The target, a four-helix bundle protein from Campylobacterota (possibly one domain of it): MYENLPIFRKAMQLNVTIEEAVRGFSRYHKYSIGMELRQKARAVIYAIYKVYFATDKEQALGALRDCAEELKIIIYLAQELKALRDFKQFELVSQMARELARQSQGWLRSQSSHPSRQG

The starting design, a 69-residue minibinder: ELDVEIDKGMSEENILDYIHQYAGMGESEEEELEIGEEVYEQLLEQAEDEEMAEKIREAFEKFKAKVLA

The predicted pose of the binder on its target:
């Protein structure tokens, strides 16, 4: 079941950690970059669900990878905007997102004869 | 650290995907192989019969081939 997938567990942990981080944002940042963070983090979970049920897993995994890469960018932006001010919290969230992105790349490798798929 | 849990219904392909997802956490080819081997060993410990153990062994051989390719 998709709930037991390692990447799903990572995505869920990341979502919880992001929710905790956004709770500490200023009001302005909660409803700007914070909203984008939460929405993208949830989109990753939905993308994993879609891969699990996909007939063409390679295409669905490409979409998941792109979503994970975008999440990494938004996390970096949150740090640059000083919305995510706790460096240890930034380091944790950034590491989890990087790991999730690499998990998606590993999963894509398992499904492809060659890694020429565009995101 | 790794919460590896075998599912009795897993095909060889499901096991391969499972190993790749954990191994993807590695930041280098060496780390990917190291994590993949740890997952493999834990799955093998949980195998109930030789049929499942063979699926796990074959999945791990394919995993190594793909990472080293």

The site combined the target's N-terminal stretch, around Pro6, Ile7 and Arg9, with a helical face running from Glu99 to Gln111. The binder laid its first helix across this surface, with further contacts from its loops and other two helices. All structures and binding effects here were computed, and would need experiments to confirm them. Each round mutated the best design so far, the parent sequence, and was compared with it.

## Round 1: Glu5 and Met25

With p.Glu5Asn and p.Met25Leu, the binder's predicted grip on the target was much tighter than before. Asn5, in the opening loop, gave up glutamate's salt bridge to target Arg9. In helix 1, Leu25 rested against target Glu99 and Gln103 as methionine had, while binder Glu27 gained contact with target Arg102. Leucine is less flexible and may have settled there more easily, though neither mutation was tested alone. Both entered the parent sequence.

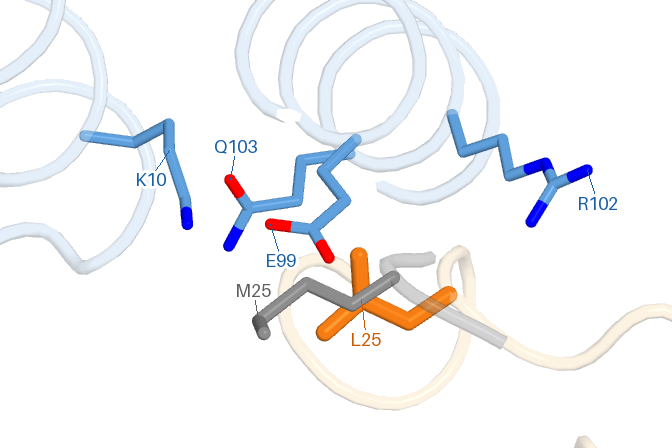
p.Met25Leu near target Glu99, Arg102 and Gln103, with the old side chain in gray, the new one in orange and target residues in blue. In every panel, a dashed line is a polar contact in that particular model; the discussion ignores those that don't recur across predictions.

## Round 2: Asp17 and Ser28

There was reason to expect that p.Asp17Met with p.Ser28Asp made binding much weaker. Asp17, in helix 1, had hydrogen-bonded to target Trp107, Ser110 and Gln111. Methionine still lay against the tryptophan but could not replace that polar network, a plausible cost. The binder's loop also lost its backbone hydrogen bond from position 28 to target Arg117. Neither mutation was kept.

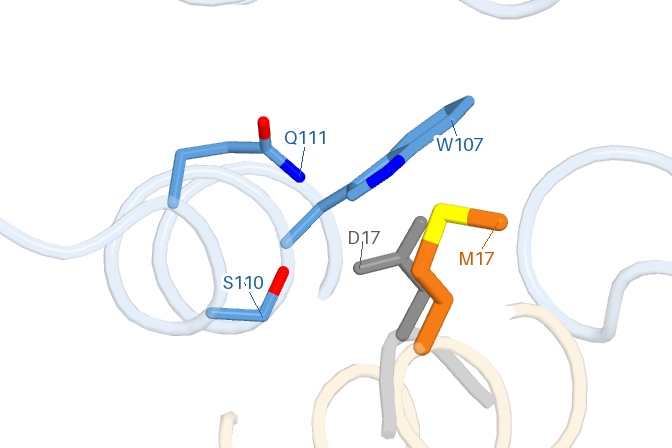
p.Asp17Met beside target Trp107, Ser110 and Gln111.

## Round 3: His20 and Gln21

The pair p.His20Ile and p.Gln21Tyr was evaluated, and the predicted effect on binding was strongly unfavorable. In helix 1, His20 had leaned on target Arg109 and Ser110, while Gln21 nestled against target Pro6, Ile7 and Trp107 and hydrogen-bonded to the Ile7 backbone. The variant could not be placed reliably on the target, perhaps because tyrosine outgrew the glutamine's niche. The parent sequence stayed.

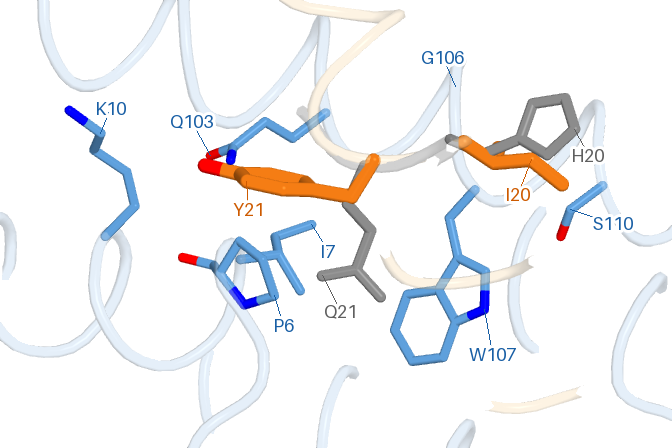
p.Gln21Tyr and p.His20Ile, laid onto the parent's pose, near target Pro6, Ile7, Trp107 and Ser110.

## Round 4: Asp3 and Gly24

The variant carrying p.Asp3Glu and p.Gly24Ala had a tighter modelled grip than its parent. Glu3, in the opening loop, kept aspartate's salt bridge and backbone hydrogen bond to target Arg9. Gly24 had only grazed the target, whereas alanine rested on its Arg102; alanine also generally stabilizes helices.

Elsewhere, binder Glu13, Leu16 and Tyr18 gained contacts with target Gln111, Ser110 and Asn4, respectively. Binder Glu27 eased away from target Arg102, and binder Lys66 lost a hydrogen bond to the target's Ser110 backbone. The credit could not be divided, and both mutations were carried forward.

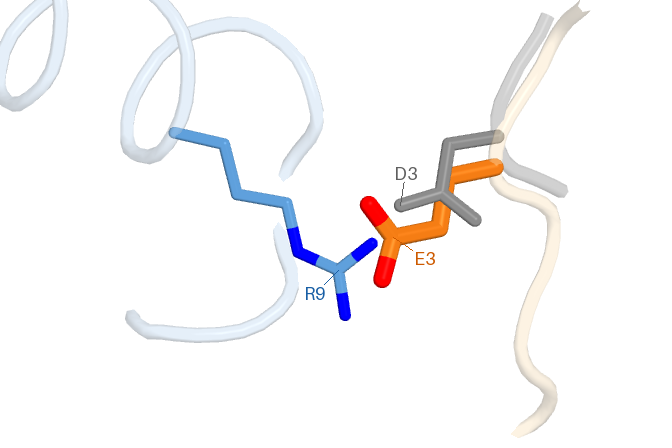
p.Asp3Glu beside target Arg9.

## Round 5: Glu13 and Ala24

Together, p.Glu13Leu and p.Ala24Val were expected to make binding far weaker, and no dependable binding pose emerged. Both sat in helix 1. Leucine could not supply Glu13's hydrogen bond to target Gln111, and branched valine may have been too wide where alanine met target Arg102. Both were dropped.

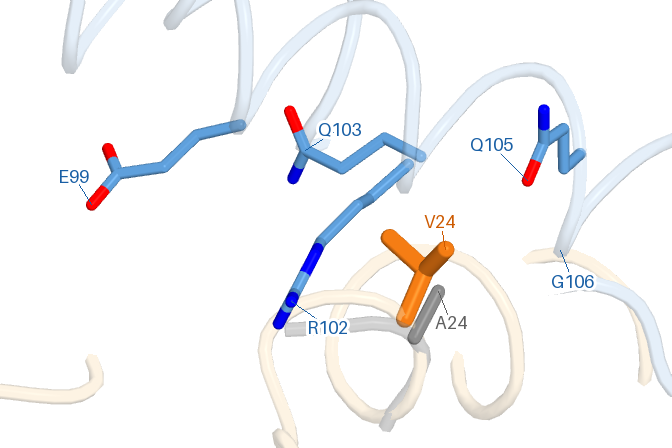
p.Ala24Val, laid onto the parent's pose, near target Arg102, Gln103 and Gly106.

## Round 6: Glu13 and His20

For p.Glu13Arg with p.His20Asn, the computed call was strongly unfavorable. Arg13 hydrogen-bonded to the target's Ser110 backbone instead of Gln111. Asn20 stayed against target Gly106 and Ser110 but traded histidine's packing on Arg109 for a hydrogen bond, and binder Tyr18 lost touch with target Asn4. The new bonds may not have repaid the lost packing, or arginine may have suited this already basic face poorly. Neither mutation was retained.

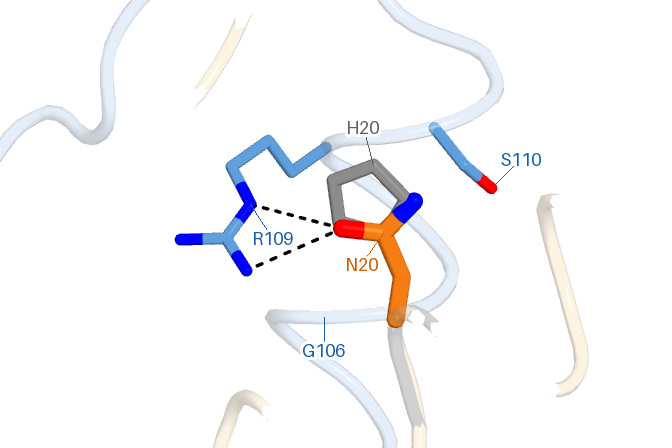
p.His20Asn beside target Gly106, Arg109 and Ser110.

## Round 7: Glu27

The p.Glu27Asp variant's predicted grip was about the same as before. In the loop after helix 1, glutamate had only brushed target Arg102, while the shorter aspartate formed a salt bridge with it. Exposed ion pairs often gain little because water competes for both partners, which might explain the tie. The parent sequence kept Glu27.

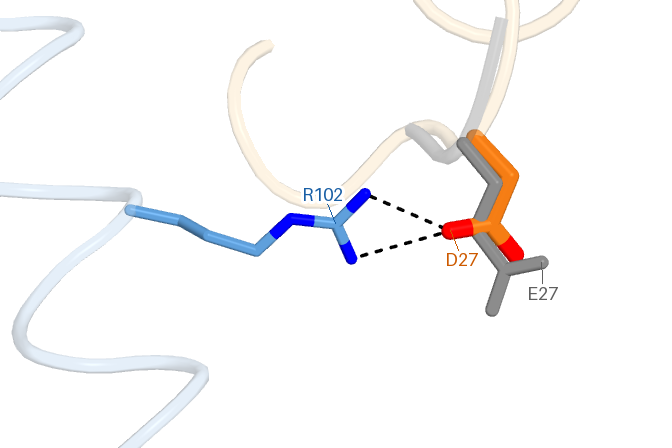
p.Glu27Asp beside target Arg102.

## Round 8: Gln21 and Ala69

There was reason to expect much weaker binding from p.Gln21Asn with p.Ala69Asp, and the pose became uncertain. Asparagine offered the same amide as Gln21 on a shorter arm, possibly too short to reach the target's Ile7 backbone. Ala69, the binder's last residue, had made no lasting target contact, so suspicion fell on position 21. The pair was discarded.

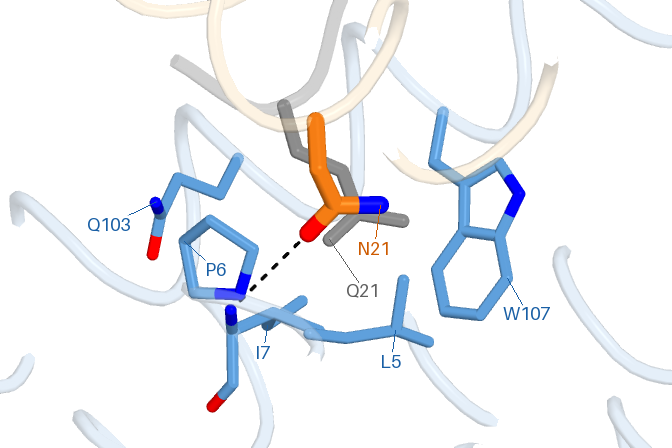
p.Gln21Asn among target Pro6, Ile7, Gln103 and Trp107.

## Round 9: Ala24 and Val67

On evaluation, p.Ala24Ile with p.Val67Thr was predicted to be very unfavorable, with no trustworthy placement on the target. Val67, in helix 3, had only skimmed target Arg109, and threonine is similar in shape. Isoleucine put a much larger, branched group where Ala24 met target Arg102. Crowding would fit both this round and the valine variant, although each carried a second mutation. The parent sequence was unchanged.

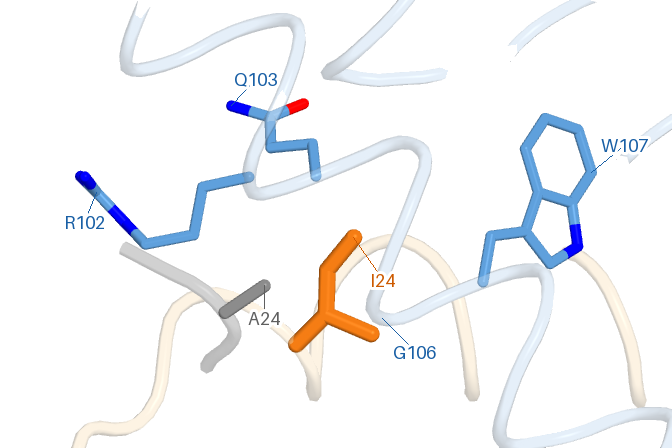
p.Ala24Ile near target Arg102, Gln103, Gly106 and Trp107.

## Round 10: Gln21

On its own, p.Gln21Asn left the modelled grip far looser, again without a settled pose. Removing one methylene was therefore enough, with no change at position 69. Glutamine's full length seemed necessary to pack among target Pro6, Ile7 and Trp107 while bonding to the Ile7 backbone. Gln21 stayed.

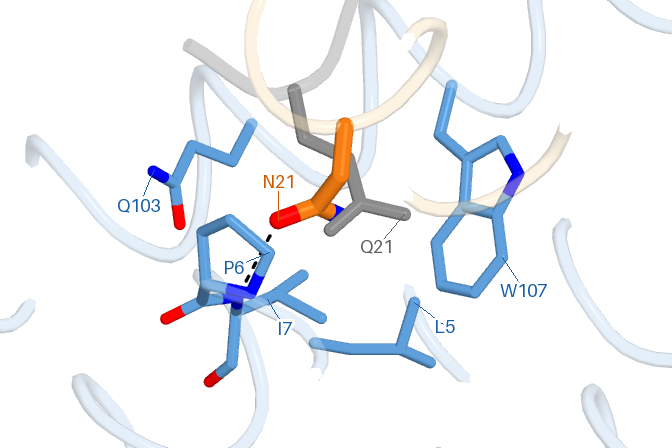
p.Gln21Asn with target Leu5, Pro6, Ile7, Gln103 and Trp107.

## Round 11: Glu27

Binding was expected to be much weaker with p.Glu27Lys, and the variant found no convincing position on the target. The loop glutamate had scarcely met target Arg102, but lysine brought a positive charge near that arginine. Repulsion would explain why aspartate was tolerated here and lysine was not. The mutation was set aside.

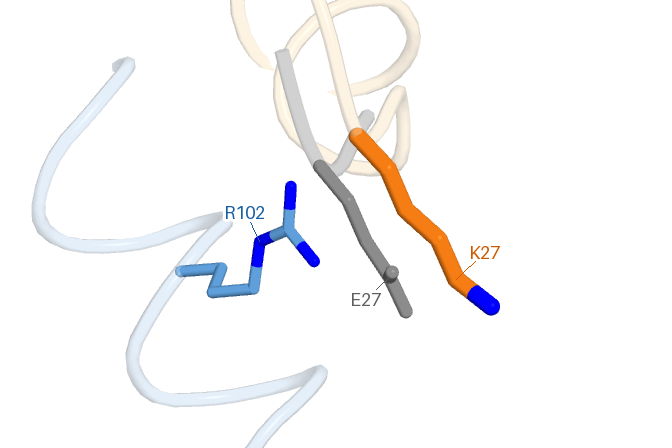
p.Glu27Lys beside target Arg102.

## Round 12: Glu29

The computed verdict on p.Glu29Asp was strongly unfavorable. Neither side chain at this helix 2 position held a steady target contact, yet binder Asn5 and Asp7 lost their contacts with target Asn4, and binder Leu16 left target Ser110. Local contacts did not explain this, though aspartate's poorer fit in helices might have shifted the binder. Glu29 remained.

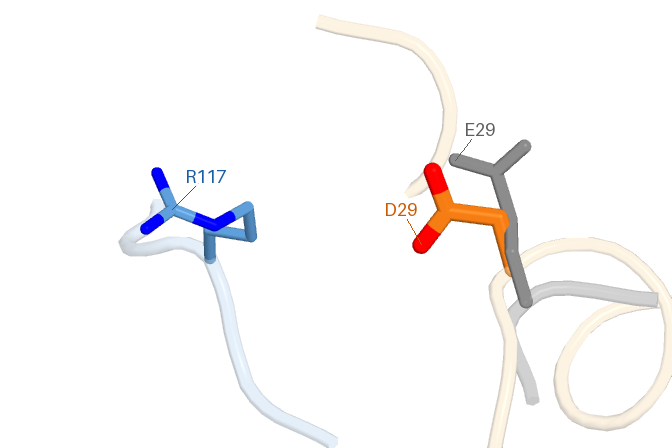
p.Glu29Asp with target Arg117.

## Round 13: Asp17

The p.Asp17Lys variant's predicted grip was much looser, and its placement was unreliable. A long, positive side chain had replaced the short carboxylate that bonded to target Trp107, Ser110 and Gln111. Like methionine earlier, lysine could not stand in for aspartate, suggesting that this polar cluster needed a compact hydrogen-bond acceptor. Asp17 was kept.

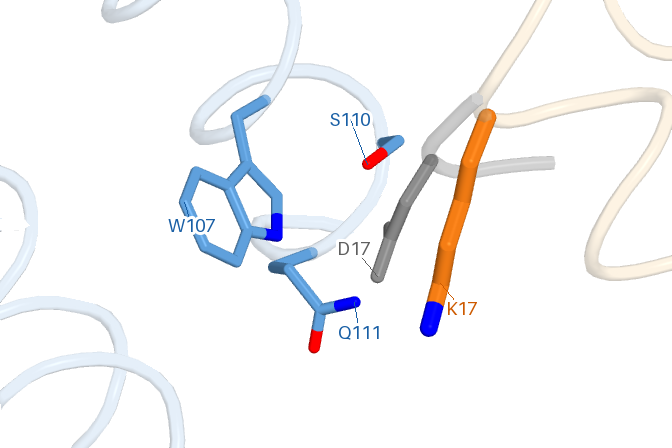
p.Asp17Lys near target Trp107, Ser110 and Gln111.

## Round 14: Leu16 and Lys66

There was reason to expect that p.Leu16Tyr with p.Lys66Glu weakened binding greatly. Tyr16, in helix 1, kept leucine's contact with target Ser110 and reached His114. In helix 3, Glu66 formed a salt bridge with target Arg109 but gave up lysine's packing on Ser110 and its hydrogen bond to the Ser112 backbone.

Binder Glu13 exchanged its bond to target Gln111 for contact with His114, binder His20 left target Gly106, and the backbone of binder Ala24 bonded to target Arg102. The new contacts apparently did not make up for the old ones, and neither mutation advanced.

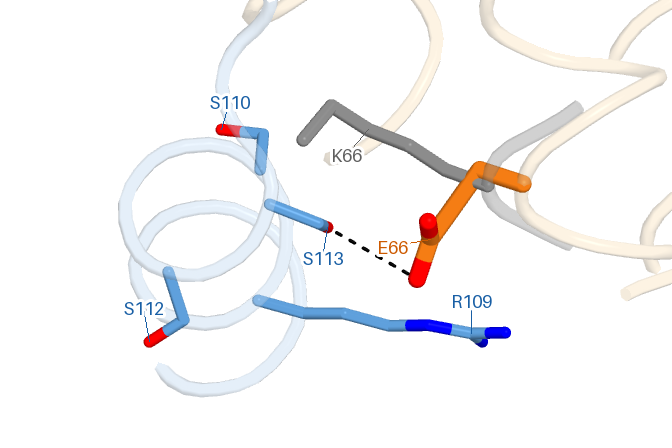
p.Lys66Glu near target Arg109, Ser110 and Ser112.

## Round 15: Gln21 and Val67

The combination of p.Gln21Leu and p.Val67Glu drew a very unfavorable prediction, with no clear binding pose. Leucine might have suited the nonpolar surfaces of target Pro6, Ile7 and Trp107, but it had no amide to bond with the Ile7 backbone. The new charge at position 67, on the fringe near target Arg109, could also have contributed. Both were left behind.

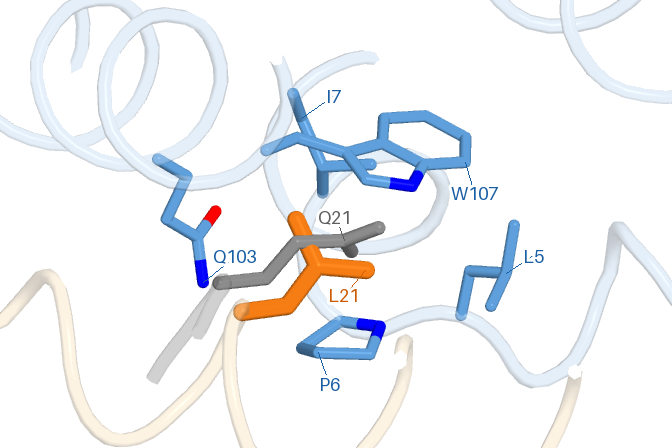
p.Gln21Leu among target Pro6, Ile7, Gln103 and Trp107.

## Round 16: Glu13

With p.Glu13Ile, the computed grip was far looser than before. Isoleucine lost glutamate's hydrogen bond to target Gln111 and made only glancing contact there and at Ser110. Binder Asn5 and Tyr18 also let go of target Asn4, although the backbone of binder Ala24 bonded to target Arg102. As with leucine, a nonpolar side chain seemed ill suited to this polar spot. The parent sequence stood.

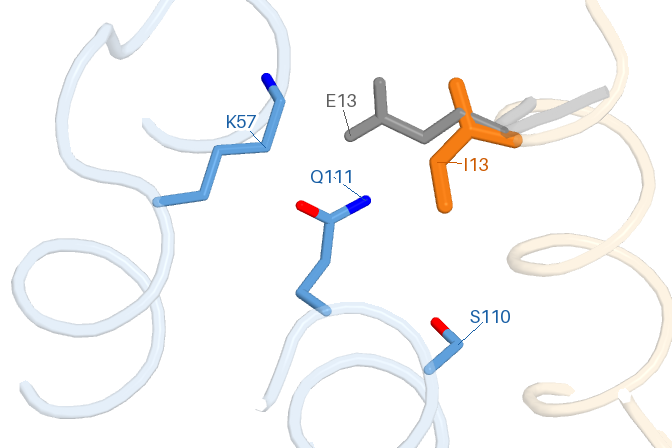
p.Glu13Ile with target Lys57, Ser110 and Gln111.

## Round 17: Glu13

There was reason to expect that p.Glu13Gln made binding stronger. Glutamine kept glutamate's length but shed its charge, and hydrogen-bonded to the target's Ser110 backbone in place of Gln111. The bond from binder Ala24's backbone to target Arg102 appeared too. Each bond had also occurred in poorer variants, so neither explained the gain alone; a neutral amide may simply have fitted better near the end of the target's helix. Gln13 joined the parent sequence.

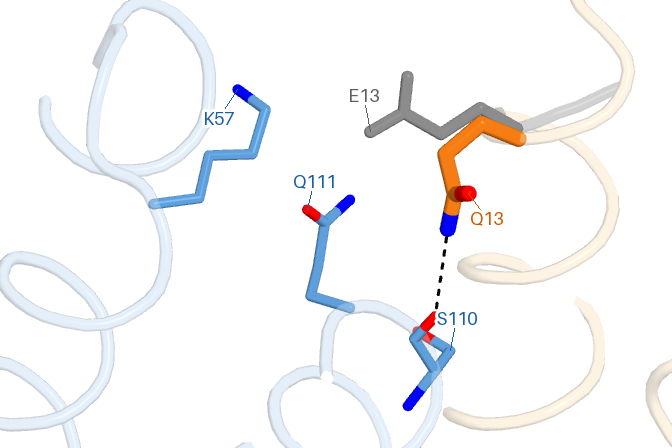
p.Glu13Gln with target Lys57, Ser110 and Gln111.

## Round 18: Tyr22 and Leu25

For p.Tyr22Phe with p.Leu25Phe, the predicted call was strongly unfavorable, and the complex could not be modelled with confidence. In helix 1, Tyr22 had rested on target Pro6, and Leu25 on target Glu99 and Gln103. One mutation removed a hydroxyl and the other added a rigid ring. Crowding at position 25 was plausible but was not isolated, and neither was adopted.

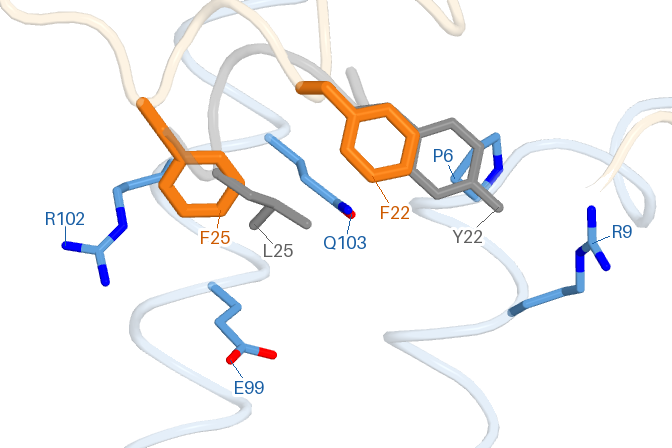
p.Leu25Phe and p.Tyr22Phe near target Pro6, Arg9, Glu99, Arg102 and Gln103.

## What the predictions favored

The best design came from round 17 and carried p.Asp3Glu, p.Glu5Asn, p.Glu13Gln, p.Gly24Ala and p.Met25Leu. It had a confidently modelled interface and was predicted to bind much better than the starting design.

Its sequence: ELEVNIDKGMSEQNILDYIHQYAALGESEEEELEIGEEVYEQLLEQAEDEEMAEKIREAFEKFKAKVLA

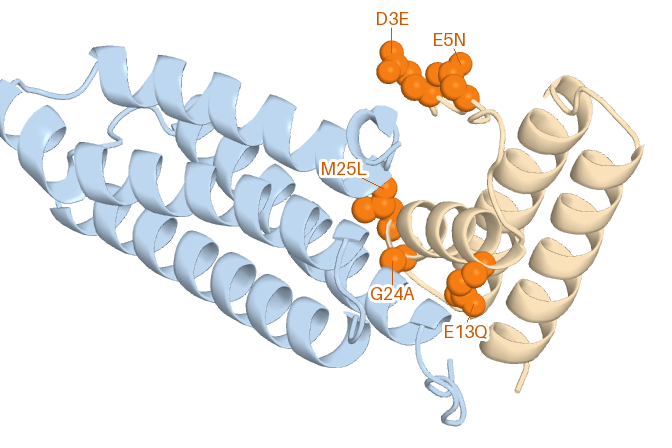
The final complex, with the target in pale blue, the binder in pale orange and side chains that differ from the start as orange spheres.

The predictions favored a binder whose first helix carried the interface with closely fitted polar side chains: Gln21 reaching the target's Ile7 backbone, Asp17 bonding to target Trp107, Ser110 and Gln111, and a neutral Gln13 at the target's Ser110 backbone. Around them, the best design packed Tyr18 and Tyr22 on target Pro6, and Leu16 and His20 on target Ser110. A small Ala24 and an aliphatic Leu25 faced the target's Glu99 to Gln103 stretch, though these were only ever changed alongside other positions. At the edges, binder Glu3 and Glu32 paired with target Arg9 and Arg109, and binder Lys66 bonded to the target's backbone.

The predictions argued against shortening Gln21, placing lysine at 17 or 27, putting a nonpolar residue at 13, or shortening Glu29 despite its lack of steady contact. Less directly, they disfavored branched side chains at 24 and a ring at 25. An added salt bridge was no guarantee of better predicted binding, and the modelled gains all came from modest changes that left the Asp17 and Gln21 contacts in place.